Q: The target is the bacterial cellobiose-specific IIA component of the PTS system.

Target sequence: MNSEKLQQIAFELILSSGDARTLVHEAFKKMREDQFNEADEKINAANDSIVQAHKAQTGLLQSYANGDKIEMEILMVHAQDHLMTTITLKEVAAELLLMYQKNFELVK

Starting minibinder: SEDEEVVKSELYEAVTALGKILGMSPAEAEALFRKLVAKPVSKIRAFMAELRQVFKEKGKYSEEETKARVRKIIAKYLQ

Here is the predicted structure of the unmutated complex.
Amino acid sequence: MNSEKLQQIAFELILSSGDARTLVHEAFKKMREDQFNEADEKINAANDSIVQAHKAQTGLLQSYANGDKIEMEILMVHAQDHLMTTITLKEVAAELLLMYQKNFELVK
Amino acid sequence: SEDEEVVKSELYEAVTALGKILGMSPAEAEALFRKLVAKPVSKIRAFMAELRQVFKEKGKYSEEETKARVRKIIAKYLQ
Repeated sequence: MNSEKLQQIAFELILSSGDARTLVHEAFKKMREDQFNEADEKINAANDSIVQAHKAQTGLLQSYANGDKIEMEILMVHAQDHLMTTITLKEVAAELLLMYQKNFELVK
Repeated sequence: SEDEEVVKSELYEAVTALGKILGMSPAEAEALFRKLVAKPVSKIRAFMAELRQVFKEKGKYSEEETKARVRKIIAKYLQ
């Protein structure tokens, strides 16, 4: 895989992960406002963006499996890190939504 | 707001990566970021959404066609 193709895959990962991260932060805001259905909708939208990021990665994995030499660039290392931390943040947000809902029931 | 700061942070990430893809110097990439980050957050979000769509379709276009589409989007949002 040539360097320009790898850079474009990395950029798509960064963009899709960034979209998901923005949505997760919007979900946190909705949780603080007791708008739990809207928070859940934001988390689901974030998951859709994460799925798109995974699709962008598929071509890289197929190229590697076919025996292509893949020269790892720092941009792709950063892109993978951005994706992995975003997935973790979304998983935490899903758990926090459950905690916000339980807390709301206890203190109302 | 923290939501707007996240959008601006993601813009910085995107423009830094765009600089690499388009062969911009660091100074050129920084100048682009300063122009875009001064826009209303709604425009920043629209810019990022158009970029996502271009790269979602990258398999349909050559690398040079994709770069040309990106340059058109940049020009659109600098007006």

A: Every structure and change in binding here is predicted, not measured.

Q: What does A14->D in the binder do to affinity?

A: A14 rests against target F11. Aspartate sharply reduces predicted affinity, and no reliable pose emerges. Burying a charge beside an aromatic ring is probably costly.

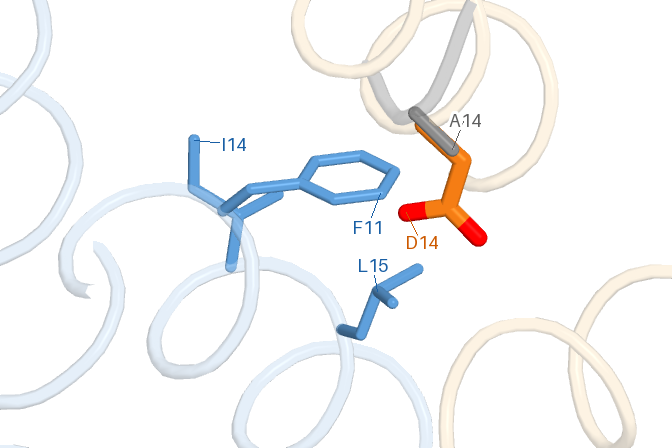
A14->D laid onto the parent's pose, with the old side chain gray, the new one orange, and target F11, I14 and L15 blue. In every panel, a dashed line is a polar contact in that particular model; some don't hold up in repeat predictions, and the text doesn't count them.

Q: Evaluate the effect of L18->P/E63->D.

A: Binder L18 touches target F11, while E63 lies against target E4 and K5, hydrogen bonding to the latter's backbone. Computed affinity decreases, and the pose is uncertain. Proline may disrupt the first helix, but the two effects cannot be separated.

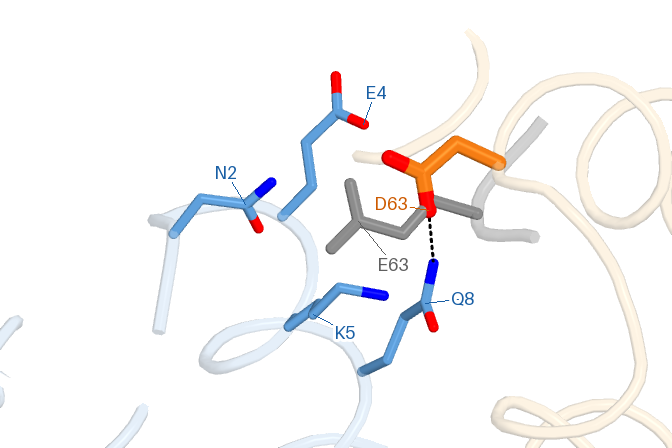
E63->D near target E4, K5 and Q8.

Q: What would you anticipate from E10->T?

A: E10 sits against target G18, forms a salt bridge with R21 and hydrogen bonds to H82. A decline is predicted, with no dependable pose. Threonine is neutral and probably too short to replace those links.

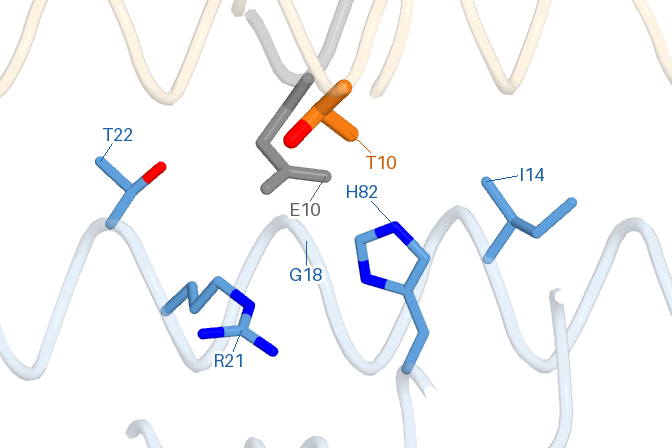
E10->T near target G18, R21 and H82.

Q: What does E63->I do?

A: E63 touches target E4 and K5, putting two negative charges close together. Isoleucine raises predicted affinity, and this mutant becomes the parent sequence. I63 contacts target E4, K5 and Q8, and binder F55 gains target L15. It likely removes repulsion while preserving packing.

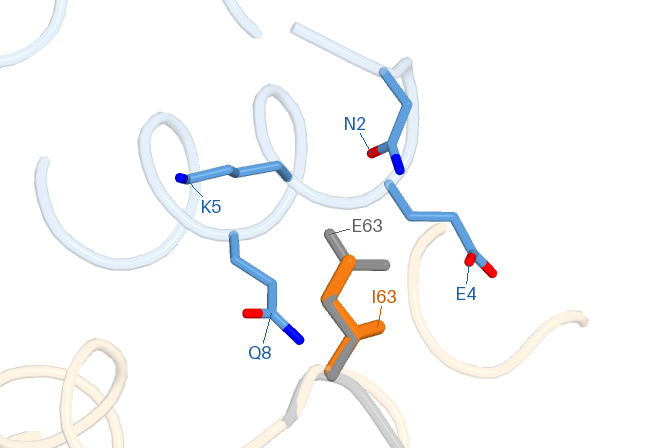
E63->I near target E4, K5 and Q8.

Q: Evaluate E13->H on that parent.

A: E13 hydrogen bonds to target H78. Modelled affinity decreases. Histidine keeps that bond and adds packing against H78, so the contacts do not explain the loss.

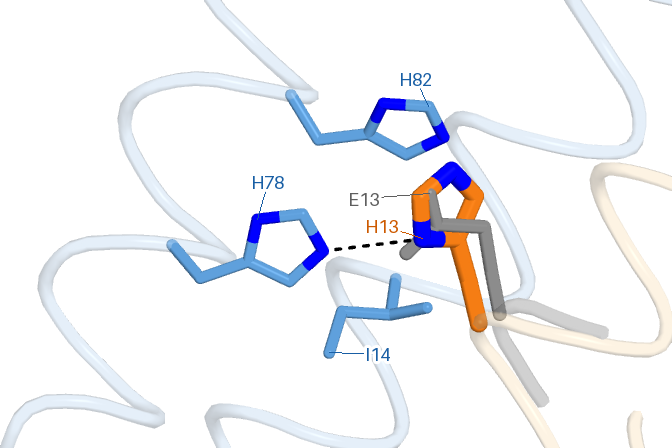
E13->H near target H78 and H82.

Q: What outcome would you expect from A14->Y?

A: A14 again starts against target F11. A steep decline is predicted, and the binder cannot be placed reliably. With aspartate also disfavored, the site may only have room for a small side chain.

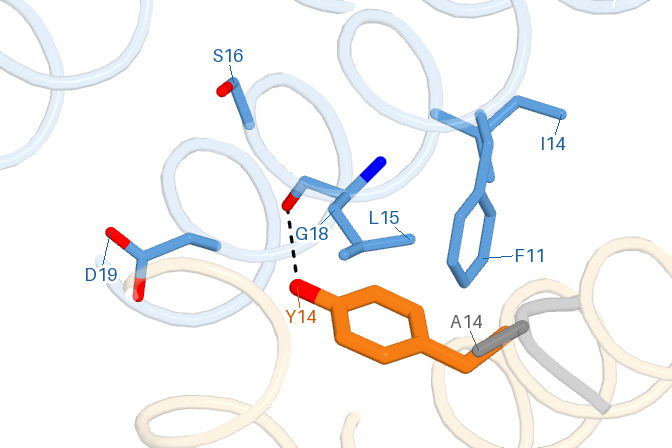
A14->Y near target F11, I14 and L15.

Q: What does I21->F do to affinity?

A: I21, in the first helix, contacts target Q7 and F11. Phenylalanine greatly raises predicted affinity and joins the parent sequence. It keeps both contacts and adds target Q8. Binder L51 now reaches F11, although A14 loses its packing there and I63 loses Q8. The larger ring probably fills the space beside F11 more fully.

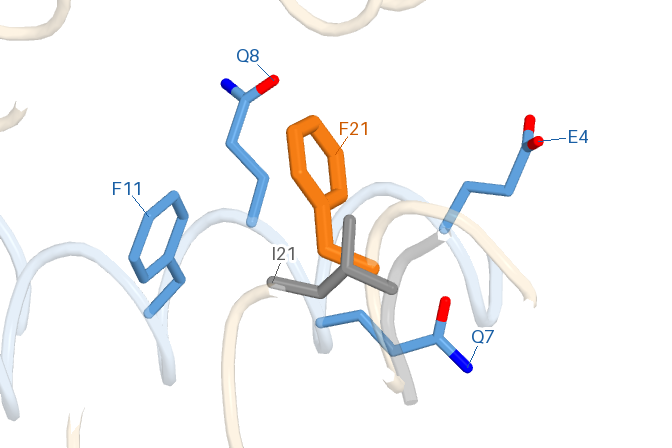
I21->F near target Q7, Q8 and F11.

Q: Evaluate the effect of L18->K.

A: L18 leans on target F11. Computed affinity decreases sharply, leaving no trustworthy pose. A long, charged side chain probably suits this nonpolar patch poorly.

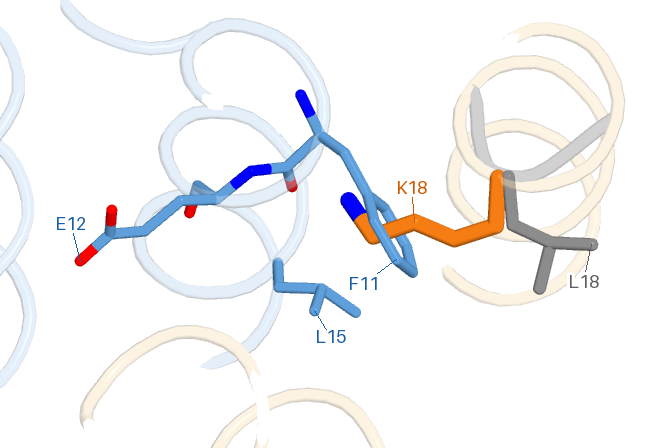
L18->K laid onto the parent's pose, near target F11, E12 and L15.

Q: What would you anticipate from L18->W/K58->H?

A: L18 touches target F11, and K58, in the third helix, forms a salt bridge with target E12. A large decline is predicted. W18 still meets F11, while H58 contacts target Q8 and I9 and hydrogen bonds to E12. Binder D3, K20 and F21 lose their links to target K29, L75 and Q7, respectively. The binder may shift, but this mutant alone cannot show which substitution is responsible.

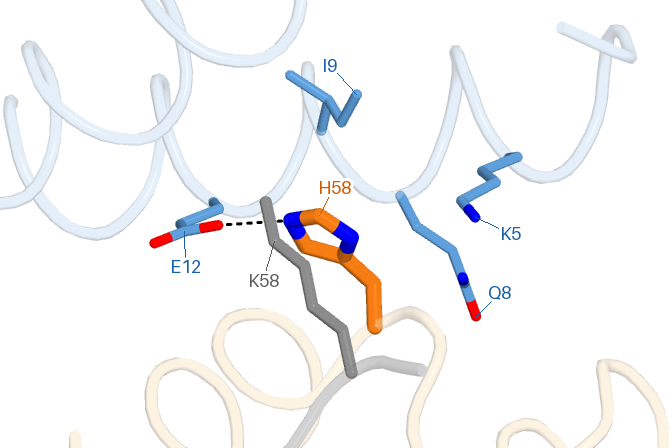
K58->H with the parent laid onto the new pose, near target Q8, I9 and E12.

Q: What does E10->R do?

A: E10 pairs with target R21 and hydrogen bonds to H82. Arginine greatly reduces predicted affinity, and the pose is unresolved. Like threonine it gives up the acid, and it probably repels R21 as well.

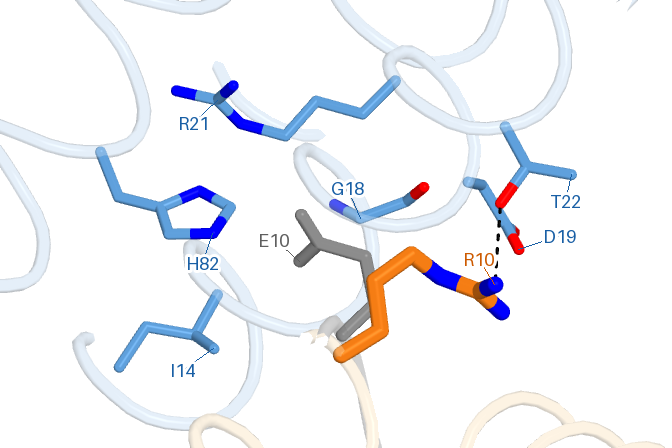
E10->R near target G18, R21 and H82.

Q: Evaluate R45->N/I63->S.

A: R45 forms a salt bridge with target E26, and I63 lies against target E4 and K5. Modelled affinity decreases greatly. N45 has no lasting contact, and S63 hydrogen bonds to E4. Binder K67 gains packing against E4, while F21 loses target Q7. Losing either the bridge or the isoleucine's packing could be responsible.

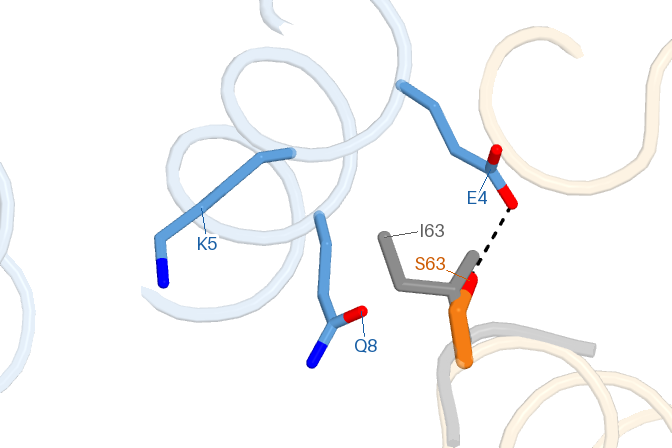
I63->S near target E4, K5 and Q8.

Q: What would you expect from L18->W alone?

A: L18 contacts target F11, and a large decline is predicted. Tryptophan keeps that contact, and binder E2 and K56 gain target H25 and Q52, respectively. However, the same three links disappear as with L18->W/K58->H. Tryptophan alone is enough for the loss, probably because its bulk displaces the first helix.

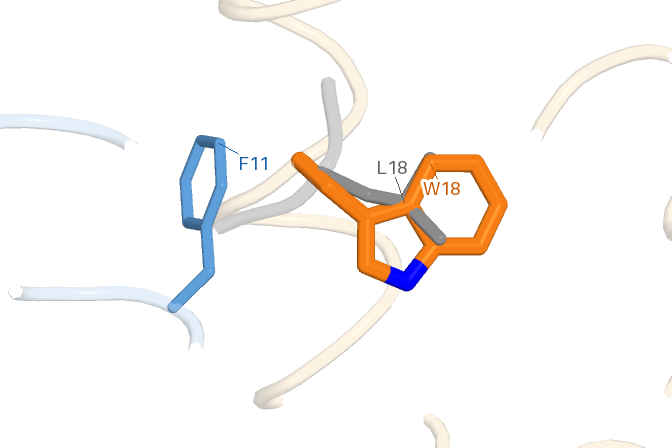
L18->W beside target F11.

Q: What does E64->K do to affinity?

A: E64, in the fourth helix, sits near the like charge of target E4. Lysine leaves predicted affinity about the same and is not kept. It makes no stable target contact, suggesting that this position is peripheral.

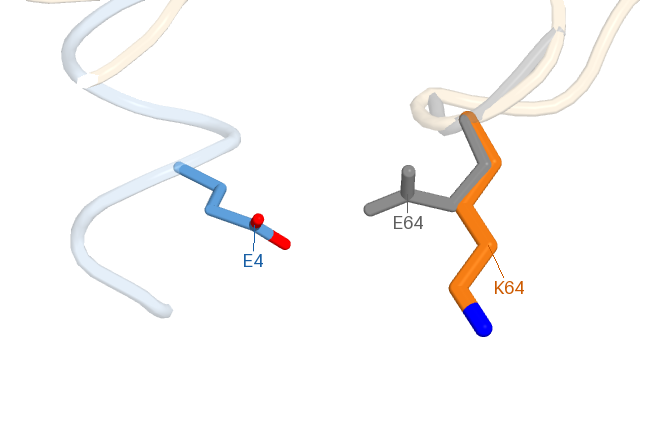
E64->K near target E4.

Q: Evaluate the effect of L18->G/F55->M.

A: Both original residues touch target F11, and F55 also meets target Q8, E12 and L15. Computed affinity increases, so both substitutions enter the parent sequence. G18 only grazes F11, M55 retains all four contacts, and binder K58 gains Q8. Less bulk and a flexible methionine may ease the fit around F11, though neither substitution can be credited alone.

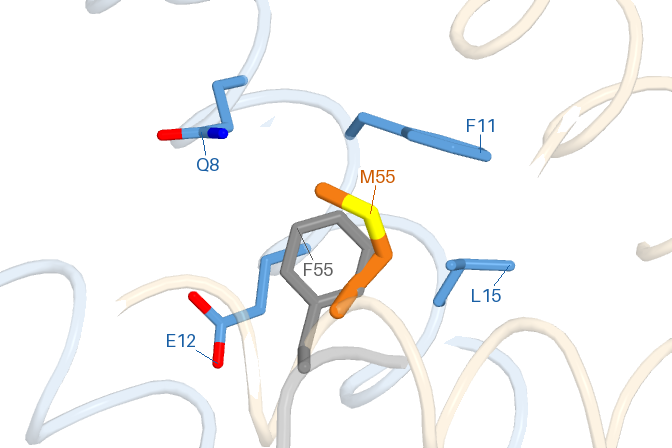
F55->M near target Q8, F11, E12 and L15.

Q: What would you anticipate from K58->H on this parent?

A: K58 contacts target Q8 and forms a salt bridge with E12. Essentially no change is predicted, and lysine stays. Histidine scarcely reaches E12, so that bridge appears to contribute little.

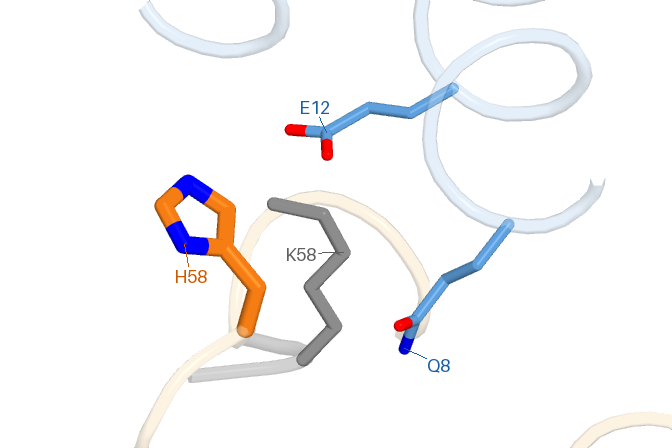
K58->H near target Q8 and E12.

Q: What does E2->V/A14->L do?

A: E2 forms a salt bridge with target R32, while A14 just brushes target F11, I14 and L15. The pair reduces predicted affinity. V2 makes no persistent contact, and L14 presses against L15. Binder D3 trades its salt bridge with target K29 for packing, and R52 gains target S16 and S49. Lost charge pairs, crowding at binder position 14, or both may explain the decline.

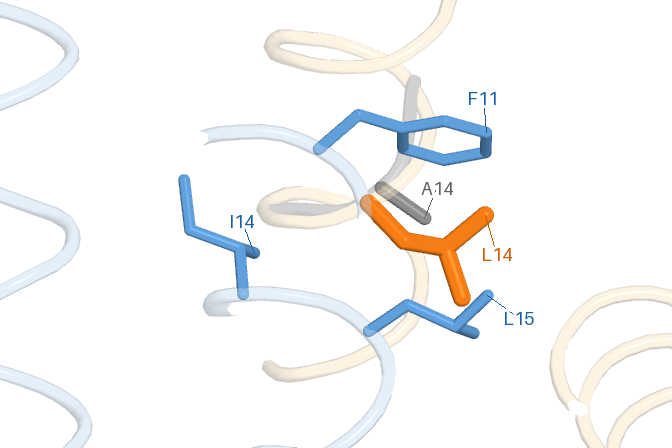
A14->L near target F11, I14 and L15.

Q: Which sequence comes out best overall?

A: The one carrying L18->G/I21->F/F55->M/E63->I. It is predicted to bind far better than the start, with a confidently modelled interface.

Final sequence: SEDEEVVKSELYEAVTAGGKFLGMSPAEAEALFRKLVAKPVSKIRAFMAELRQVMKEKGKYSIEETKARVRKIIAKYLQ

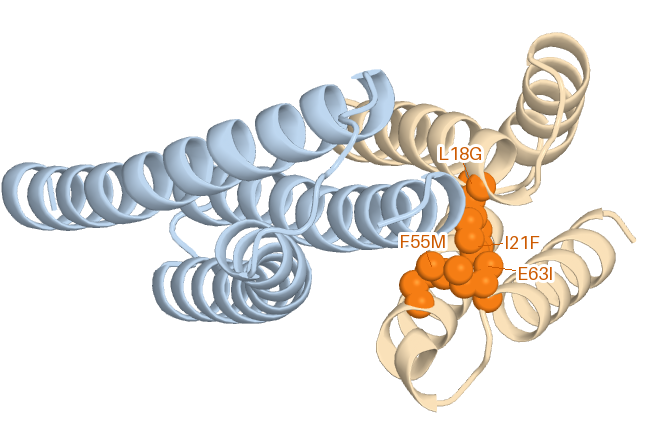
The final complex, with the target pale blue, the binder pale orange and the side chains that differ from the start as orange spheres.

Q: What does this target want from a binder?

A: The predictions favor a close nonpolar fit around target F11, supplied by binder A17, F21, L51, M55 and V70. The clearest gain comes from an aromatic ring at binder position 21. Position 14 does best as alanine among the residues tried, and glycine at 18 is favored in combination with methionine at 55.

Around that patch, they favor glutamate at binder position 10 facing target R21 and H82, glutamate at 13 facing target H78, and a nonpolar residue at 63 beside target E4 and K5. Binder E2, D3, R45, R52 and K67 add salt bridges whose individual worth is not isolated, while positions 58 and 64 tolerate the substitutions tried.

The predictions disfavor charge or added bulk at binder positions 14 and 18, and a positive charge facing target R21.